Side-chain changes in an antibody Fv designed against Nse1

The target was non-structural maintenance of chromosomes element 1 (Nse1) of Schizosaccharomyces pombe, a subunit of the Smc5/6 complex. The site combined a polar helix and nearby strands in its N-terminal part with charged and hydrophobic patches nearer its C-terminus.

Target sequence: MEKERQDGLSDKHKFILQYIMCRTAGVDNEQVRELVQEQYGETATVEDVINELNNSLHNFDFKIKRVQDQLDGRLTLHFQNLSGDPVSQMATPYPPVQIELMRKIIEWIMKCDDYQYSLTTLQIQKLSRKEMGLAPSVIESHLHTFERDGWLRQREGIWTFTNHALAELDAYLHNEYESNLYECNACREIVIAGYVCDCGYCLHVYCCKHLAHVNCINCNTPWANATVIGRW

Starting Fv: VH: QVQLQQSGPRLVRPSQTLSLTCAISGDSVSDDYVAWSWIRQSPSRGLEWLGRTYYRSKWYDDYAVSVKSRITVNPDTSRNQFTLQLNSVTPEDTALYYCARDQGIAAAFLYYFDYWGQGTLVTVSS VL: QSALTQPASVSGSPGQSITISCTGTSSDVGGYNFVSWYQQHPDKAPKVLLYEVSNRPSGVSSRFSGSKSGNTASLTISGLQAEDQADYHCSSYTTSSTYVFGGGTKLTVL

The two are predicted to dock like this:
């Protein structure tokens, strides 16, 4: 029989928490659902277990955030520390030049022209040479490190934030780049892959598809005419 | 287990402000997986959703069109509660008022109310 | 006044199946699959039975099932029991980011 301990968490809750914590780049919600059902029975829900964990974690300035992929809607769970500077926590294992490069890449992504919220390898190399004096081969090495550690992802040389990075940087992006942000009107999360209507109504790719609207609900203009956010 | 405890006056005079409080235990008002709604019930209108407040990096509110000009729903993180204020009430605002936890902001788009307060019958009359 | 139309009452005998309809528009029941159903006993708060048309929360009997066709959602109660005597409400999320409810259906178990 599972019994609660001094912090209000049972041994099964602590097992689930540890499972999530050990996967710093996030864990698939379906994998956690299967584990919850194995530990608690088929009627147990991941939602209830995560809510109970978060009630206990709140006292320590931690939380588990559910993140929806902006394209396909796949849910992942991410352990977050709410008590610090996200960029400093993100960059703790890196030497100073890599920390500064990460800060610059965040700035360059957020201030992209034409709603791209992404950069090519060549753009990063050019900007880092111009603003930091770094050689292209050094940039390639640093980008591979950021990709390996789950902060950036690339597709055919086009680099942007991972879901893990968006979760960790949420407060930083709101504080430092408020005028450069789009937020989804359905789920209120930052948009780097989606659509924005001329009236300003904005949706993730998945949220637009899931809500099954042909036209913007705010101004009735077809979504086919909306500006695309991101390169996906 | 989540529980919602309601409090507030049961009699309000016309033209005054109706004010109700819902205290939350077992969850946080700033839980960014849920929203916090007010719903009322009368024999003539049945159940009627009034509005909600929720936290997603900042505070948001949504209100029913019928009351939008008169309603405010406010969170209070220090007391872990949320309040309903409905201005300029008339006898048509007489109803049984419920607070409820609203799953409608969850990333999975679960649009339903899983926990309800016990209700507060508010009569608007002179 | 209610945005969704339900029959005012239905009745059935123990062991029978009954169905309660909930009719809306393309802006709510017809536009989305965000229909939920609530059971309310006298002097009690509503209790959710179904969400997303047909999903049962943990602890709700499999005797309650749901479906939708066009602008009409349906709640079916099979194996009717005395404790099922209550009011039943449907709800839908709308394209205007609001909720609407039906007028309610009183179920009498004979």
């Amino acid at each position: 029989m599972e019994k609660e301990r001094q912090d209000g968490l049972s041994d099964k809750h602590k097992f689930i928490l540890q499972y999530i914590m050990c996967r710093t780049a996030g864990v698939d919600n379906e994998q956690v659902r299967e584990l919850v059902q194995e530990q608690y029975g088929e009627t147990a829900t991941v939602e209830d277990v995560i809510n109970e964990l978060n009630n206990s974690l709140h006292n320590f300035d931690f939380k588990i955030k559910r993140v929806q992929d902006q394209l396909d809607g796949r849910l992942t769970l991410h352990f977050q520390n709410l008590s610090g500077d996200p960029v400093s926590q993100m960059a703790t294992p890196y030497p100073p030049v890599q920390i500064e490069l990460m800060r610059k890449i965040i700035e360059w992504i957020m201030k992209c022209d034409d709603y791209q919220y992404s950069l090519t390898t060549l753009q990063i190399q050019k900007l880092s040479r111009k603003e930091m004096g770094l050689a292209p081969s050094v940039i390639e090495s640093h980008l591979h490190t950021f990709e390996r550690d789950g902060w950036l992802r690339q597709r055919e040389g086009i680099w942007t934030f991972t879901n893990h990075a968006l979760a960790e940087l949420d407060a930083y992006l709101h504080n430092e780049y408020e005028s450069n942000l789009y937020e989804c009107n359905a789920c209120r999360e930052i948009v780097i892959a989606g659509y924005v209507c001329d009236c300003g109504y904005c949706l993730h790719v998945y949220c637009c598809k899931h809500l099954a609207h042909v036209n913007c609900i705010n101004c009735n203009t077809p979504w086919a005419n909306a500006t695309v956010i991101g390169r996906w | 287990q989540v529980q919602l405890q309601q409090s507030g006056p049961r009699l309000v005079r016309p033209s005054q402000t109706l004010s109700l409080t819902c205290a939350i235990s077992g969850d946080s008002v700033s839980d960014d997986y849920v929203a916090w709604s007010w719903i009322r019930q009368s024999p003539s209108r049945g159940l009627e959703w009034l509005g909600r407040t929720y936290y997603r990096s900042k505070w948001y509110d949504d209100y029913a069109v019928s009351v939008k000009s008169r309603i405010t729903v406010n969170p209070d993180t220090s007391r872990n509660q949320f309040t309903l204020q409905l201005n300029s009430v008339t006898p048509e605002d007489t109803a049984l008022y419920y607070c409820a936890r609203d799953q409608g902001i969850a990333a999975a788009f679960l649009y339903y109310f899983d926990y309800w307060g016990q209700g507060t019958l508010v009569t608007v009359s002179s | 006044q209610s945005a969704l139309t339900q029959p005012a009452s239905v009745s059935g005998s123990p062991g029978q199946s009954i169905t309660i309809s909930c009719t809306g528009t393309s802006s709510d029941v017809g536009g989305y699959n965000f229909v939920s159903w609530y059971q309310q006993h006298p002097d009690k708060a509503p209790k959710v039975l179904l969400y997303e048309v047909s999903n049962r929360p943990s602890g709700v009997s499999s005797r309650f099932s749901g479906s939708k066709s066009g602008n009409t959602a349906s709640l079916t109660i099979s194996g009717l029991q005395a404790e099922d005597q209550a009011d039943y409400h449907c709800s839908s999320y709308t394209t205007s980011s609001t909720y609407v409810f039906g007028g309610g259906t009183k179920l009498t178990v004979l």

All structures and effects on binding were computed, not measured, and may be mistaken. Binder residues are marked HC (heavy chain) or LC (light chain) and numbered sequentially along each chain; unmarked residues belong to Nse1.

Trial 1 made HC Tyr33Ser + LC Ser97Asp. The tyrosine, in CDR-H1, had rested against Ile50, Lys65 and Arg66 and hydrogen-bonded to the Arg66 backbone; the CDR-L3 serine had grazed Ile217. Predicted binding was essentially unchanged, and the starting design was kept. HC Ser33 had no stable contact and LC Asp97 only marginal ones, suggesting that the ring was dispensable.

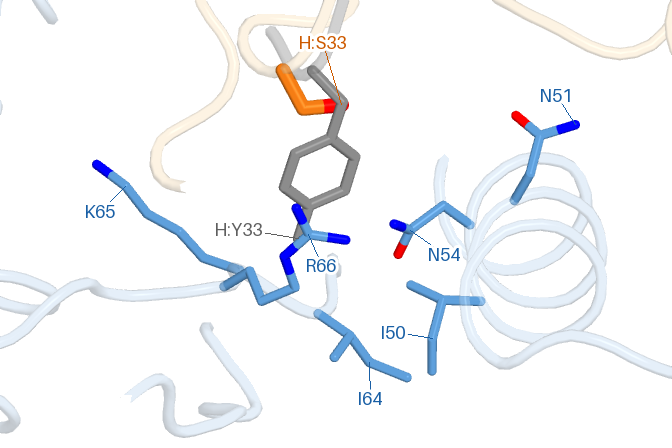
HC Tyr33Ser near Ile50, Lys65 and Arg66, with the old side chain gray, the new one orange and target residues blue. Dashes in these pictures mark polar contacts in a single prediction; a bond that most other predictions lack is treated as absent in the text.

Trial 2 combined HC Asp27Tyr + HC Tyr33Ser + HC Leu110Glu, again replacing the ring beside Arg66. The CDR-H1 aspartate had brushed Asn55, and the CDR-H3 leucine had lacked a steady partner. The variant was predicted to bind about as well and was set aside. HC Tyr27 lay against Asn51, but HC Glu110 approached the like-charged Glu47, so gains and losses may have cancelled.

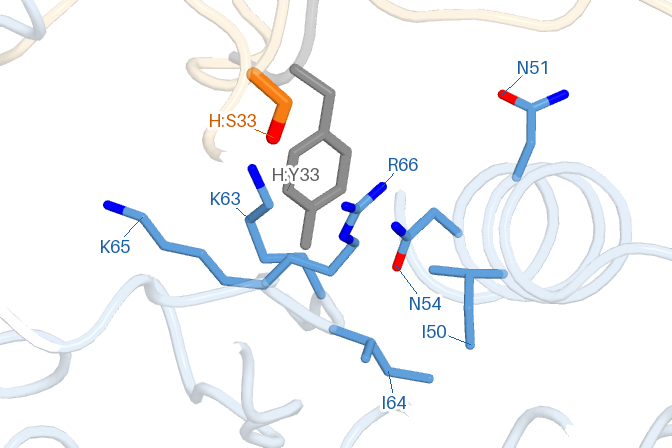
HC Tyr33Ser near Ile50, Lys63 and Arg66.

Trial 3, HC Tyr33Asp + LC Glu52Lys, replaced the same tyrosine and a CDR-L2 glutamate without lasting target contact. The pair was computed to be neutral and was not retained. The pose shifted, and HC Asp33 formed salt bridges with Lys63 and Lys65, perhaps merely compensating for the lost packing.

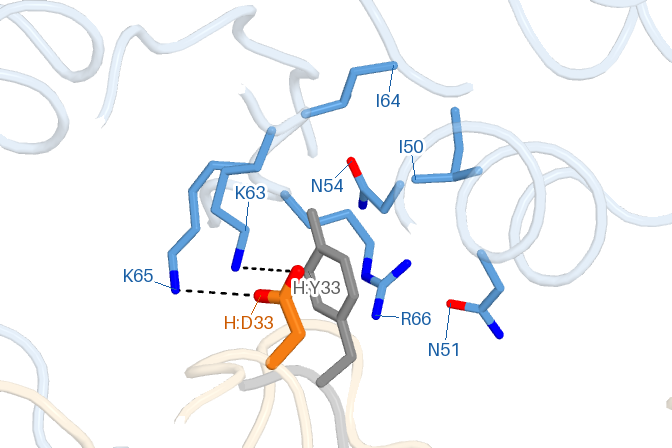
HC Tyr33Asp near Lys63, Lys65 and Arg66.

Trial 4 introduced HC Ser28Arg + HC Gln103Arg. The CDR-H1 serine had just reached Asn55, while the CDR-H3 glutamine had no stable contact. This was a better predicted binder and became the best design so far. HC Arg28 lay along Asn54, Asn55 and His58 and hydrogen-bonded to Asn55, whereas HC Arg103 only grazed Glu47. A long polar side chain plausibly suited that helix, although neither change was tested alone.

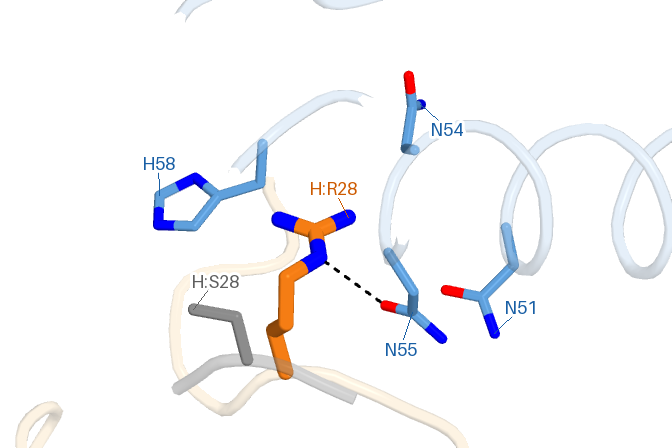
HC Ser28Arg near Asn54, Asn55 and His58.

Trial 5 made HC Tyr33Ser + HC Val34Tyr + HC Arg103Gln. The tyrosine had contacted Ile50 and Arg66, the valine nothing consistently, and the arginine Glu47 faintly. Binding was expected to be similar, and the changes were dropped. Of the new residues, only HC Tyr34 reached the target, brushing Glu47. HC Arg103 thus seemed inessential here.

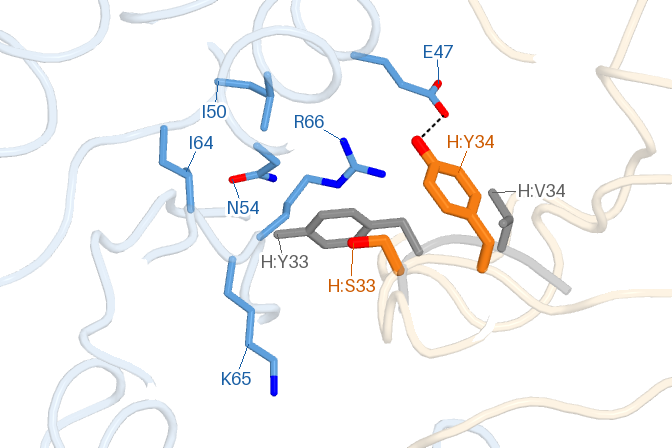
HC Tyr33Ser + HC Val34Tyr near Glu47, Ile50 and Arg66.

Trial 6 tested HC Ala107Pro in CDR-H3, where alanine had lightly touched Gln68 and Leu75. The change was computed to be unfavorable and was rejected. Proline fitted more closely against both residues, but HC Arg28 lost its packing with Asn54 and His58, and the HC Gly26 backbone its hydrogen bond to Asn55. Those losses may have outweighed the gains.

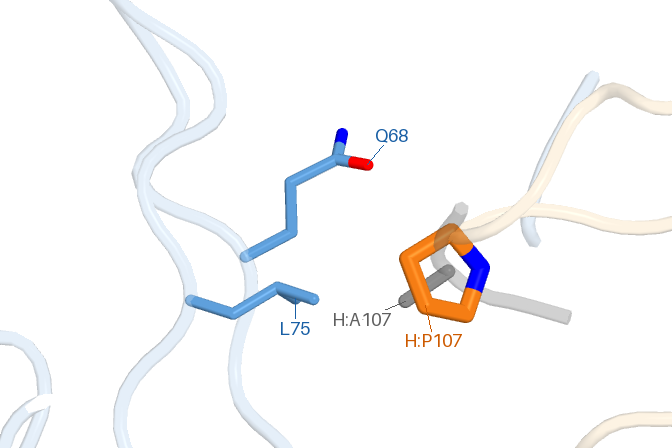
HC Ala107Pro near Gln68 and Leu75.

Trial 7 paired HC Phe109Leu + HC Leu110Arg in CDR-H3. The phenylalanine had sat against Tyr206, Cys207 and His210; the leucine had no regular partner. Predicted binding hardly moved, leaving the trial 4 design in place. HC Leu109 met Tyr206 and Leu211, and HC Arg110 formed a salt bridge with Glu47, possibly offset by lost LC contacts with His213.

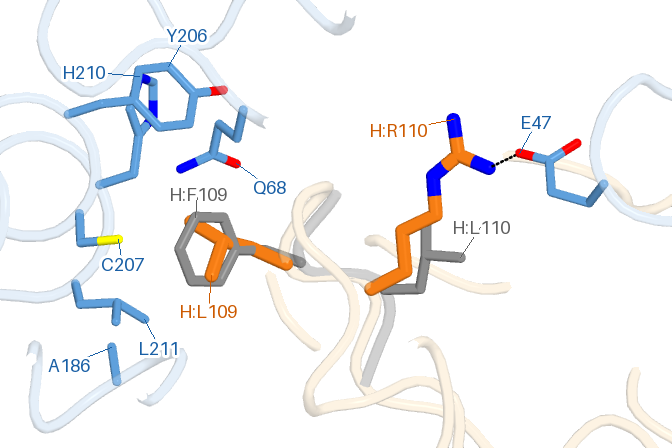
HC Phe109Leu + HC Leu110Arg near Glu47, Tyr206, His210 and Leu211.

Trial 8 made HC Tyr33Glu + HC Ser57Arg. The tyrosine had engaged Ile50 and Arg66, and the CDR-H2 serine had hydrogen-bonded to Asp170. The variant was expected to be a stronger binder, and both changes were carried forward. HC Glu33 formed a salt bridge with Arg66. HC Arg57, though near Lys65, paired with Asp170, Glu183 and Glu189 and hydrogen-bonded to His174 and the Arg188 backbone. Matching charges probably helped, but the two contributions were not separated.

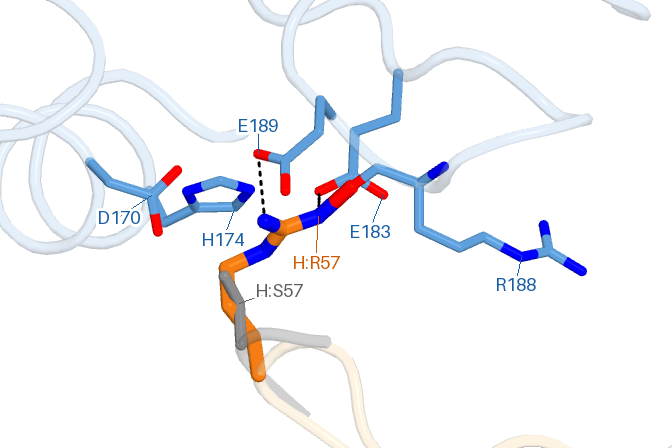
HC Ser57Arg near Asp170, His174, Glu183 and Glu189.

Trial 9, HC Arg57Tyr + HC Tyr60Trp, replaced the arginine in that acidic patch and a CDR-H2 tyrosine lying against Arg188. The result was predicted to bind worse and was discarded. In a shifted pose, HC Tyr57 hydrogen-bonded to His174 and Glu183, and HC Trp60 leaned on Glu183 and Arg188. Neutral rings apparently could not make up for the arginine's salt bridges.

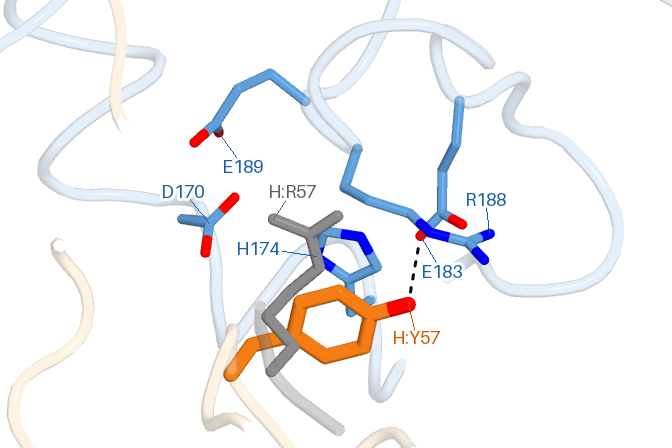
HC Arg57Tyr near Asp170, His174 and Glu183.

Trial 10 combined HC Glu33Ser + HC Val34Tyr + HC Arg103Gln. The glutamate had paired with Arg66, the valine had no steady contact, and the arginine had been near the like-charged Arg66. This was a slightly poorer predicted binder and was not kept. HC Tyr34 skimmed Glu47 and Asn51, while the other two found no stable partner. Losing the salt bridge may explain the small decline.

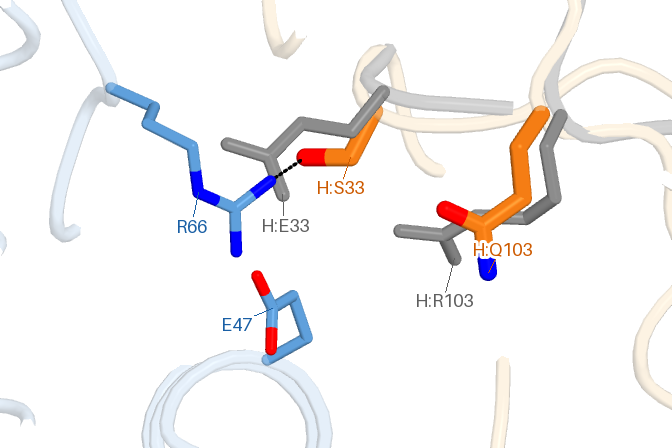
HC Glu33Ser + HC Arg103Gln near Glu47 and Arg66.

Trial 11 introduced HC Asp31Ser + HC Ala107Pro + LC Arg56Lys. The CDR-H1 aspartate had grazed Asn51, the alanine had brushed Gln68, Tyr206, Cys207 and His210, and the CDR-L2 arginine had no lasting contact. The set was computed to be favorable, giving a new best design so far. HC Ser31 and HC Asp27 hydrogen-bonded to Asn51, HC Pro107 settled against Arg66 and Leu75, and HC Arg101 and HC Arg103 formed salt bridges with Asp48; LC Lys56 remained unengaged. Removing a negative charge near the helix's acidic residues may have helped. Given trial 6, any benefit from proline probably depended on the surrounding sequence.

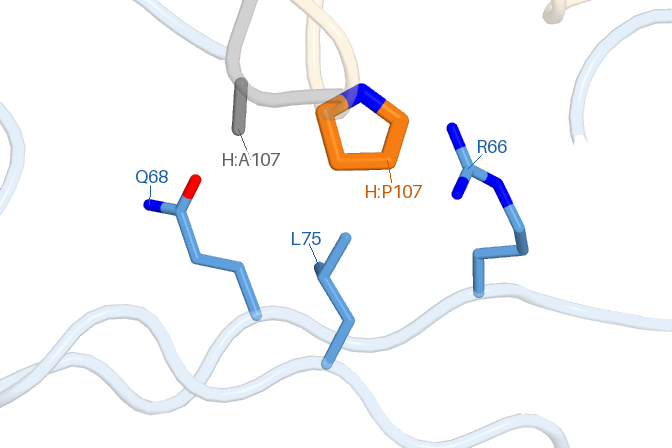
HC Ala107Pro near Arg66, Gln68 and Leu75, with the previous binder superimposed on the new pose.

Trial 12 made HC Glu33Tyr + HC Val34Tyr. The glutamate had contacted Asn51 and paired with Arg66; the valine still lacked a partner. Predicted binding stayed level, and neither change was adopted. HC Tyr33 lay against Glu47, Ile50 and Arg66, and HC Tyr34 touched Asn51 and hydrogen-bonded to Asp48, perhaps together replacing the salt bridge.

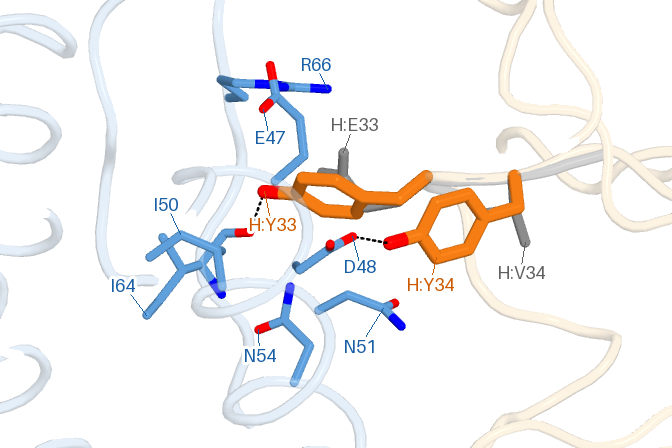
HC Glu33Tyr + HC Val34Tyr near Glu47, Asp48, Ile50 and Arg66.

Trial 13 tested HC Phe109His + HC Tyr111Phe in CDR-H3, where the old rings had rested on His210 and grazed Leu211, respectively. The variant was expected to be a comparable binder and was set aside. HC His109 contacted Ala186 and His210, and HC Phe111 pressed against Leu211. Polar contacts lost elsewhere, including that of HC Arg103 with Asp48, may have balanced these gains.

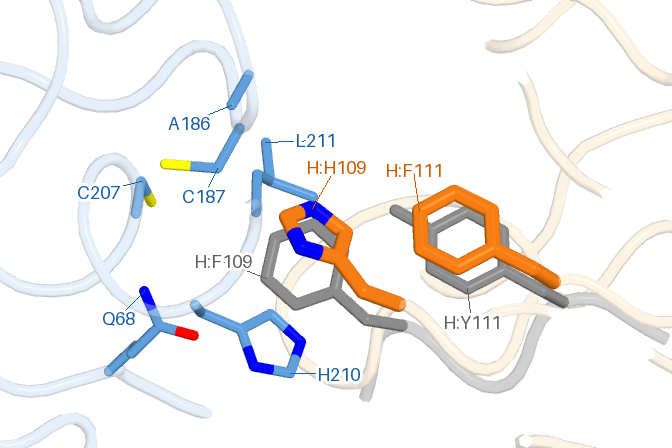
HC Phe109His + HC Tyr111Phe near Ala186, His210 and Leu211.

Trial 14 paired HC Val34Tyr + HC Pro107Ala. The valine had no consistent contact, while the proline had lain against Arg66 and Leu75. The design was predicted to bind slightly worse and was not retained. HC Tyr34 met Asn51, but HC Ala107 only skimmed Gln68 and Leu75, and CDR-H3 lost a salt bridge to Asp48 and packing with Cys187. In this background, proline may have steadied the loop, although its reversal was not tested alone.

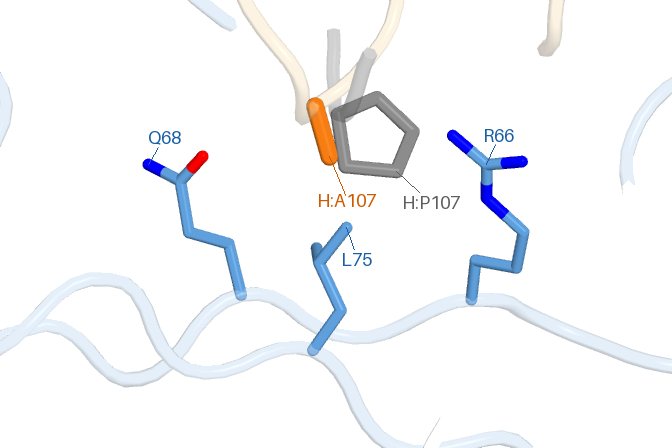
HC Pro107Ala near Arg66, Gln68 and Leu75.

The best design overall came from trial 11 and was predicted to bind far better than the start, with a confidently modelled interface. It carried HC Ser28Arg + HC Asp31Ser + HC Tyr33Glu + HC Ser57Arg + HC Gln103Arg + HC Ala107Pro + LC Arg56Lys.

Final Fv: VH: QVQLQQSGPRLVRPSQTLSLTCAISGDRVSSDEVAWSWIRQSPSRGLEWLGRTYYRRKWYDDYAVSVKSRITVNPDTSRNQFTLQLNSVTPEDTALYYCARDRGIAPAFLYYFDYWGQGTLVTVSS VL: QSALTQPASVSGSPGQSITISCTGTSSDVGGYNFVSWYQQHPDKAPKVLLYEVSNKPSGVSSRFSGSKSGNTASLTISGLQAEDQADYHCSSYTTSSTYVFGGGTKLTVL

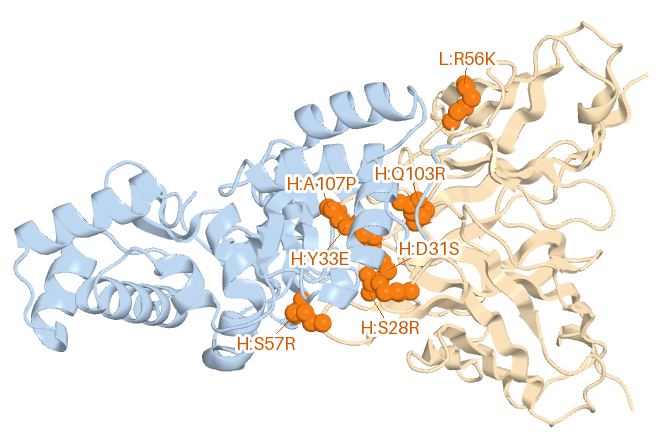
The final complex, with Nse1 pale blue, the Fv pale orange and side chains differing from the start as orange spheres.

The predictions favored a largely polar, HC-dominated interface with locally matched charges. Along the Nse1 helix, this meant a long side chain, HC Arg28, at Asn55 and His58, hydrogen bonds from HC Asp27 and HC Ser31 to Asn51, and basic HC Arg101 and HC Arg103 at Asp48. Acidic HC Asp32 and HC Glu33 faced Lys63 and Arg66, although tyrosines at HC positions 33 and 34 together served about as well. HC Arg57 suited the patch around His174 and Glu183. Aromatic residues supplied packing: HC Tyr54 and HC Tyr60 at Arg188, HC Phe109 at His210, and LC Tyr32 and LC Phe34 at Leu211.

The predictions disfavored exchanging HC Arg57 and HC Tyr60 for tyrosine and tryptophan and, mildly, combinations that removed HC Glu33 or HC Pro107 without comparable replacement contacts. That proline belonged to the favored combination but was unfavorable when added alone to an earlier design. Extra local contacts often brought no predicted gain when others were lost elsewhere.